Side-chain changes in a minibinder against Yersinia enterocolitica hemolysin

The starting design was a 63-residue minibinder that laid three strands against the strands and loops of hemolysin from Yersinia enterocolitica. All structures and outcomes described here were computed, not measured.

Target sequence: MIIINENKKRRLPTLSIAIMLSVCGISVSHAENIVADGAAPAGQQADIKIEPNISLSVLCSSIMNCGETTTINIQSADKNGLSHNKYTKFDIPHFQDVVILNNILSNEDNGNPNLVNSAAKIILNEVRSPQASLLNGSVALSGQNAHVIIANPSGIDCNGCSFTNMSHLTLTTGVPSFSLNNKLLNFRVIEGEISINRGVKDNSGLNHRMRGGILPILIYFLSQ

Starting binder sequence: ENEMAIHAFPAGKGKIMILIKILFDPDTDPEDIKETAEALQELAAKFPGNVDVAINIVVAEED

Here is the predicted structure of the unmutated complex.
């Protein structure tokens, strides 16, 4: 059931959303779906914050599902504009869940403390897992536009995934390869499968920015 | 059954992003999907200028 009524034209996103964010504090969950690679160099270990979704509690039980919000404070961008973030698990198991990649400068409201000088132009999410990444929910970019990359040599399984506020997306089973100057060159694809059942196939699930019309996302698949 | 979810998060520079997601059952009438999309676009236009609205519509597939 989809609800479209005039009652929602009250400033739903404004003060109520801000209050709910400030009240819903830190939720401690140990069934982690997104896990930093603790063996990686510290400046490449994904900086993960789990926060409650904005809850419209009246709507959560009858109209809207309230999922989990995971915010990734992407690591500092290097001189090439690359933010390199490493994980041992990157799953978004439910349709109602969202992962937010925070590309807001540290000196702005809700800024990412890792982004002191510049926002990233390329956000690399490198997953080293024995399992494929399950993407059933959304990945959204907060702040400055960037090319988002999700790489998992064990595979990527999208079943209802969607992507918001990014101009370019790469899903790959390749291992990233770098030049001597730490410039990202390409991906070496050996194994792994990208399985897309819903979301990005045929442009369904693409972001639609209402104030600027439809904003297409250019999507690249690199796998065997 | 169809599912809906809504998220709000900072978009930077004092703006807020509202993400509205709808998952339709695979046998949903395309005209109903179109009418829903149009109604959500109309609703989104009524938000203040510091709010960006994204609408993601996903249609489930049967295996």
């Amino acid at each position: 059931m989809i609800i479209i009524n005039e009652n929602k034209k009250r400033r739903l996103p404004t003060l109520s959303i801000a209050i709910m964010l400030s009240v819903c504090g830190i939720s401690v969950s140990h069934a982690e779906n997104i896990v930093a690679d603790g063996a990686a160099p510290a400046g490449q270990q994904a900086d993960i914050k789990i926060e409650p979704n904005i809850s419209l509690s009246v709507l959560c039980s009858s109209i809207m599902n309230c999922g989990e919000t995971t915010t990734i404070n992407i690591q500092s961008a290097d001189k090439n504009g690359l933010s390199h973030n490493k994980y041992t698990k990157f799953d978004i198991p439910h349709f109602q869940d969202v992962v937010i990649l925070n590309n807001i400068l540290s000196n702005e409201d809700n800024g990412n403390p890792n982004l002191v000088n510049s926002a990233a132009k390329i956000i690399l999410n490198e997953v080293r897992s024995p399992q494929a990444s399950l993407l059933n929910g959304s990945v959204a970019l907060s702040g400055q536009n960037a090319h988002v990359i999700i790489a998992n040599p064990s595979g990527i399984d999208c079943n209802g995934c969607s992507f918001t506020n990014m101009s370019h997306l790469t899903l790959t089973t390749g291992v990233p390869s770098f030049s001597l100057n730490n410039k990202l060159l390409n991906f070496r694809v050996i194994e792994g499968e990208i399985s897309i059942n819903r979301g990005v196939k045929d442009n369904s699930g693409l972001n639609h920015r209402m104030r600027g019309g439809i904003l297409p996302i250019l999507i690249y698949f690199l796998s065997q | 059954e169809n599912e809906m979810a809504i998220h709000a998060f900072p978009a930077g520079k004092g703006k807020i992003m509202i993400l509205i997601k709808i998952l339709f059952d695979p046998d949903t009438d395309p005209e109903d999907i179109k009418e829903t999309a149009e109604a959500l676009q109309e609703l989104a236009a009524k938000f203040p200028g510091n709010v960006d609205v994204a609408i993601n519509i996903v249609v489930a597939e049967e295996d």

On the binder's first strand, His7 lay against target Val98 and Phe9 against target Ile100 and Ala140, while Pro10 and Ala11 made backbone hydrogen bonds to target Ser142 and Gly143. On the second, Lys21 and Leu23 met target Phe95. On the third, Asn56 hydrogen-bonded to target Ser162 and Thr164. Each round changed the best design so far, called the incumbent.

1. Predicted binding after Ile6Leu + Ile55Leu was on par with that of the incumbent, which was retained. Binder residue 6 rested against target Met64 as either isomer, whereas residue 55 loosened its contact with target Met210. These strand positions appeared to tolerate a different hydrophobic shape.

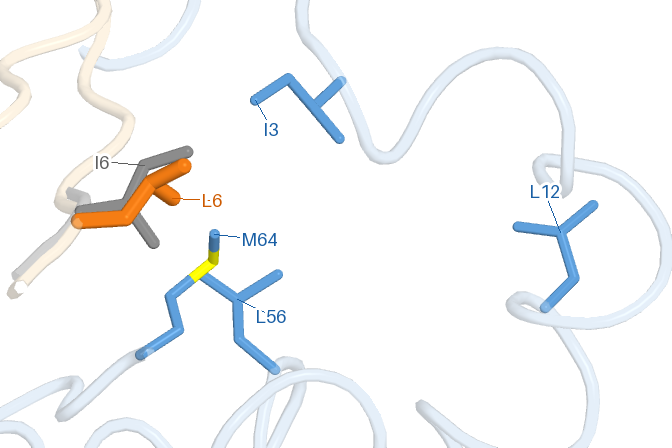
Ile6Leu near target Leu56 and Met64, with the old side chain gray, the new one orange and target residues blue. Here and below, any dashes link polar atoms that lie close in one sampled model; a bond that most other predictions lack is treated as absent in the text.

2. Val59Leu + Ala60Met made no appreciable difference to modelled binding and was not kept. The longer Met60, in a binder loop, settled against target Arg198, which alanine had only grazed, and Leu59 brushed the same residue. Contacts elsewhere were both gained and lost, perhaps cancelling out.

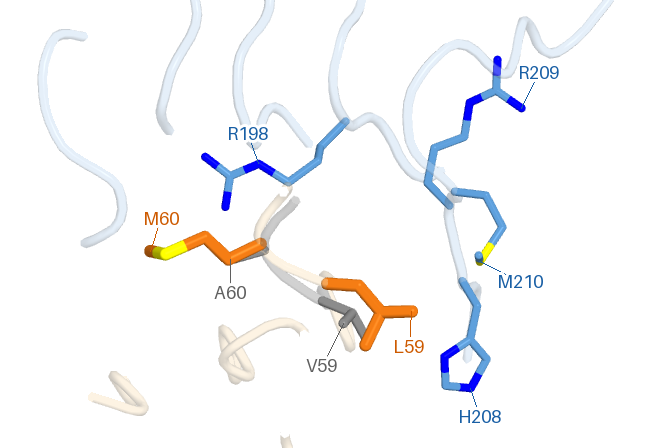
Val59Leu + Ala60Met with target Arg198, His208, Arg209 and Met210.

3. The predicted consequence of Met4Ile + Lys21Arg was preserved binding, and the incumbent stood. Binder residue 4 stayed against target Met64. Arg21 kept lysine's hydrogen bonds to target Phe95 and Ser138 but exchanged target Asp97 for Gly160 and Ser162, which suggested a trade of polar partners without net benefit.

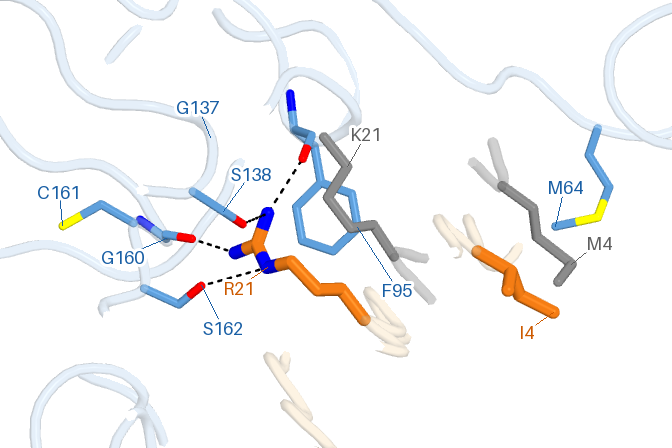
Met4Ile + Lys21Arg with target Met64, Phe95, Ser138, Gly160 and Ser162.

4. Computed affinity following Ile22Pro + Leu43Asp turned out lower, and the pair was dropped. Binder residue 22 lost a marginal contact with target Phe95, and residue 43 gained one with target Thr14. The cost may have lain in the binder's fold, since proline disrupts a strand and aspartate is a poor substitute for a helical leucine.

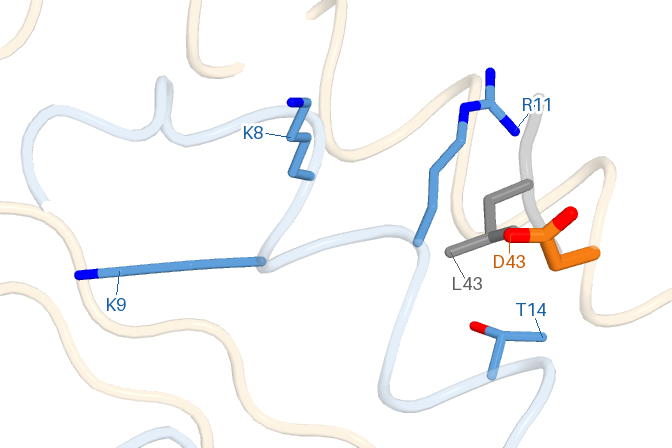
Leu43Asp with target Lys8, Lys9, Arg11 and Thr14.

5. Binding after Asn2Ser + Ala44Ile was predicted to be worse than the incumbent's, so neither change was kept. Binder loop residue 2 had no lasting target contact in either form, and helix residue 44 merely swapped a glancing contact with target Met210 for one with Gln224. The binder moved, but these contacts did not explain the result.

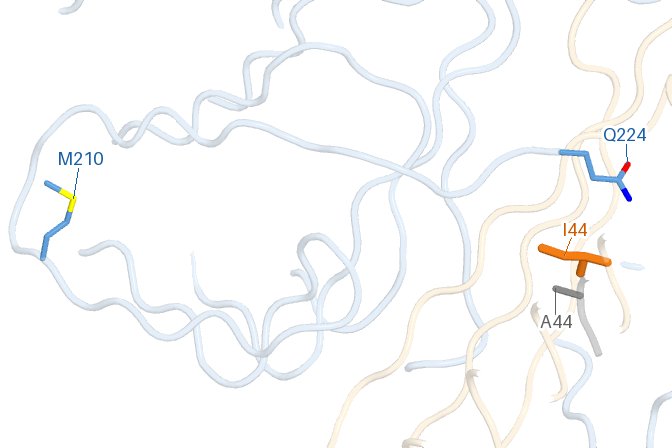
Ala44Ile with target Met210 and Gln224.

6. Ala5Thr + Glu61Gly left expected binding essentially unchanged and was set aside. On the binder's first strand, threonine met target Gln96 as alanine had. Removing the side chain of binder Glu61 gave up most of its contact with target Arg198, which therefore seemed dispensable.

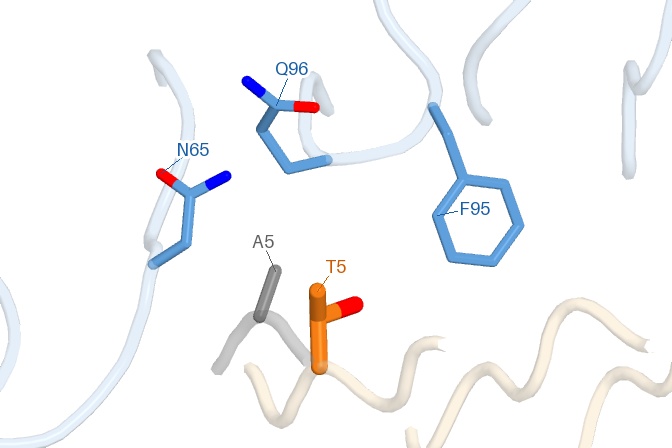
Ala5Thr with target Asn65, Phe95 and Gln96.

7. The modelled consequence of Glu3Gln + Val58Gln was strengthened binding, and this design became the incumbent. Binder residue 3 left target Phe95 and hydrogen-bonded to Gln96. On the third strand, Val58 had rested against target Gly199, whereas Gln58 lay against target Phe95, Gly160 and Arg198, hydrogen-bonding to the Gly160 backbone and to Arg198. Amides both donate and accept hydrogen bonds, which plausibly suited these polar loops, although neither change was tested alone.

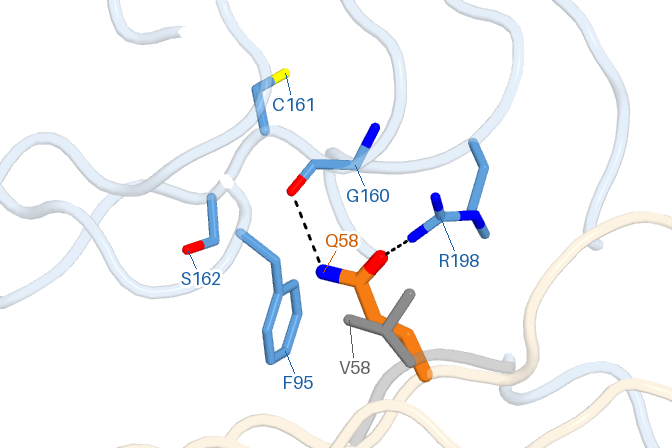
Val58Gln with target Phe95, Gly160 and Arg198, the old binder superimposed on the new pose.

8. Predicted affinity following Leu19Arg + Thr36Gly turned out far lower, and the pair was discarded. Binder Leu19 had lightly contacted target Val98, Ser138 and Thr164, while Thr36 had no regular partner. The variant could not be placed reliably, so its contacts were unknown. A bulky charge on the second strand, a helix weakened by glycine, or both could have been responsible.

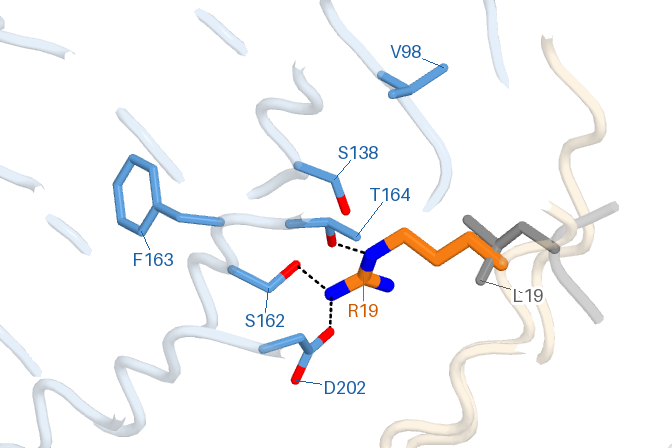
Leu19Arg with target Val98, Ser138 and Thr164.

9. Computed binding after Asp27Glu + Ala45Gly was comparable to that of the incumbent, which remained. Neither binder position, one in a loop and one in the helix, engaged the target consistently before or after, in keeping with the neutral result.

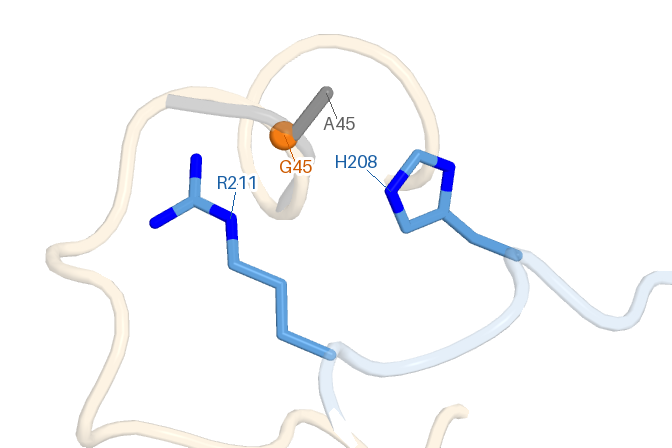
Ala45Gly with target His208 and Arg211, the old binder superimposed on the new pose.

10. Lys15Arg + Asn56Asp brought a predicted improvement in binding and was carried forward. Binder residue 15 had no stable target contact either way. Asn56, on the third strand, by then only skimmed target Ser162, whereas aspartate hydrogen-bonded to it and met target Phe95. Binder Leu19 also closed against target Val98. A carboxylate is a good acceptor for a serine hydroxyl, making Asp56 the likelier contributor, though its effect was not isolated.

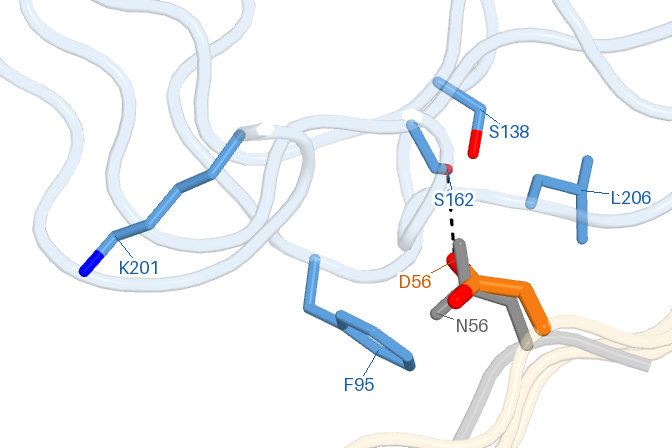
Asn56Asp with target Phe95, Ser138 and Ser162.

11. The expected consequence of Gly12His + Leu23Asp was greatly weakened binding, and the incumbent was retained. Binder His12 hydrogen-bonded to the backbone of target Gly143 and Gln144, where glycine had made little contact. Binder Asp23 stayed against target Phe95 and added a salt bridge to Arg198. However, binder Leu19, Lys21 and Asp56 lost their packing with target Val98, Gln96 and Phe95, respectively. A charge beside the aromatic ring, or bulk in place of glycine, may have cost more than the new bonds returned.

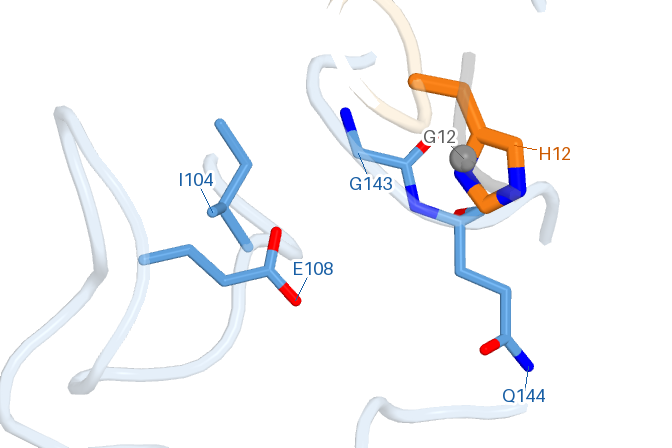
Gly12His with target Ile104, Glu108, Gly143 and Gln144.

12. Modelled affinity following Phe9Met + Pro10Thr proved lower, and both first-strand changes were dropped. Binder Met9 still reached target Ile100 and Ala140. Thr10 kept the backbone bond to target Ser142 but lost proline's contact with target Ile104. The rigid rings may have fitted this largely hydrophobic patch better than their replacements.

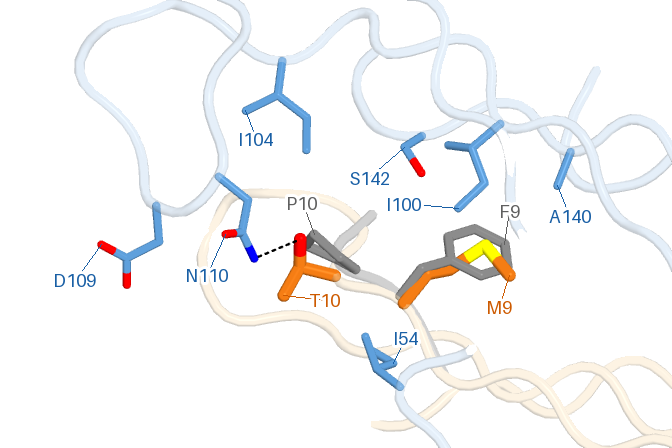
Phe9Met + Pro10Thr with target Ile100, Ile104, Ala140 and Ser142.

13. Predicted binding after Ala11Leu + Val53Ala was better than that of the incumbent, which this design replaced. Binder Leu11 preserved the first strand's backbone hydrogen bond to target Gly143, while Ala53, on the third strand, shed faint contacts with target His208, Arg209 and Met210. Neither residue gained a partner, so the contacts left the improvement unexplained.

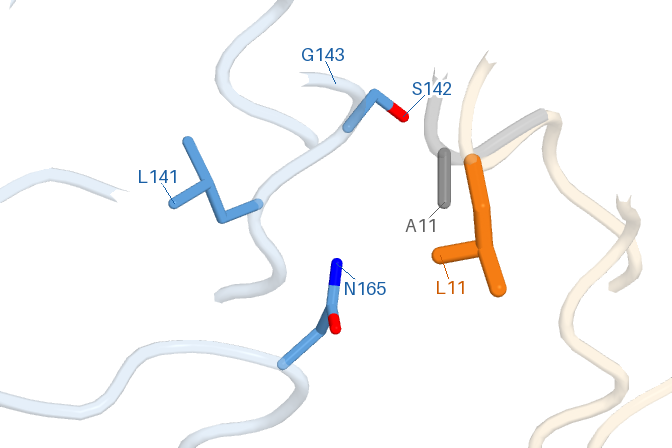
Ala11Leu with target Leu141, Ser142, Gly143 and Asn165.

14. Lys21Arg + Glu62Lys produced a decline in computed binding and was not adopted. Binder Arg21 again reached the backbone of target Gly160, but left Gln96, and binder Ala5 and His7 lost contacts with target Cys66, Asn53 and Thr69. Binder loop residue 62 had no persistent contact in either form. Since arginine was tolerated in round 3, the cause could have been its altered surroundings or the charge reversal at 62.

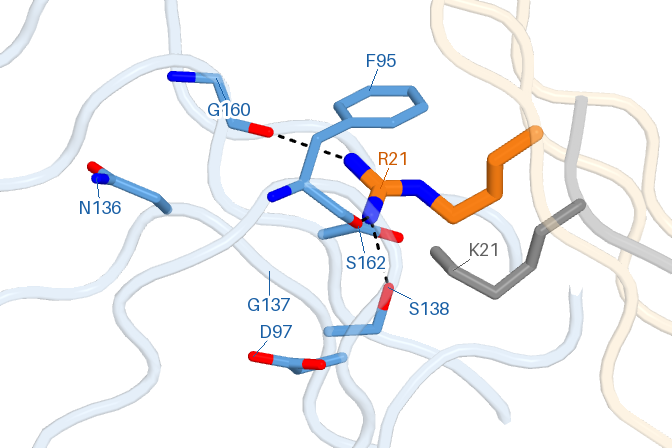
Lys21Arg with target Phe95, Ser138, Gly160 and Ser162.

15. The predicted consequence of Gln3Lys + Lys21Thr was much weaker binding, and the incumbent stood. Binder Lys3 touched target Gln96 without glutamine's hydrogen bond. Binder Thr21 remained against target Phe95 but no longer bonded to its backbone or to Ser138, presumably being too short. Either loss could have contributed.

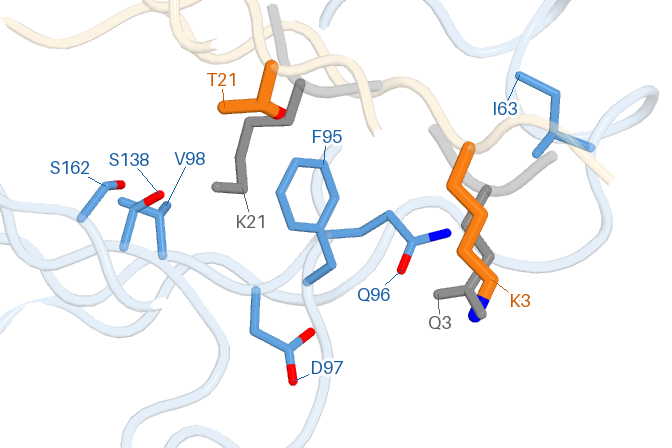
Gln3Lys + Lys21Thr with target Phe95, Gln96 and Ser138.

The best design was that of round 13, carrying Glu3Gln + Ala11Leu + Lys15Arg + Val53Ala + Asn56Asp + Val58Gln. It was predicted to bind far better than the start, with a confidently modelled interface.

Final binder sequence: ENQMAIHAFPLGKGRIMILIKILFDPDTDPEDIKETAEALQELAAKFPGNVDAAIDIQVAEED

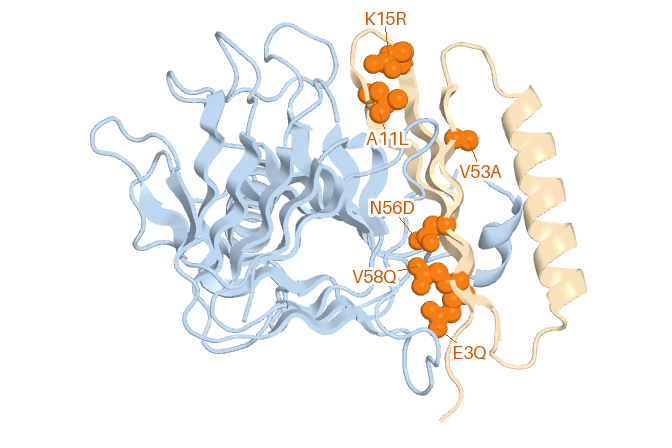
The final complex, with the target pale blue, the binder pale orange and side chains that differ from the start as orange spheres.

Overall, the predictions favored a binder that surrounded target Phe95 and hydrogen-bonded to the polar groups nearby. This meant a long donor at binder position 21 for the target Phe95 backbone and Ser138, a hydrophobic residue at 23, aspartate at 56 for target Ser162, and glutamines at 3 and 58 for target Gln96 and for Gly160 and Arg198. They also favored keeping binder His7 and Leu19 against target Val98, binder Phe9 and Pro10 against target Ile100 and Ile104, and the backbone bonds to target Ser142 and Gly143, with leucine at binder position 11 alongside alanine at 53. Although paired changes left individual effects uncertain, the predictions argued against charge at binder position 19 or 23, bulk at 12, a short side chain at 21, and changes likely to disturb the second strand or the helix.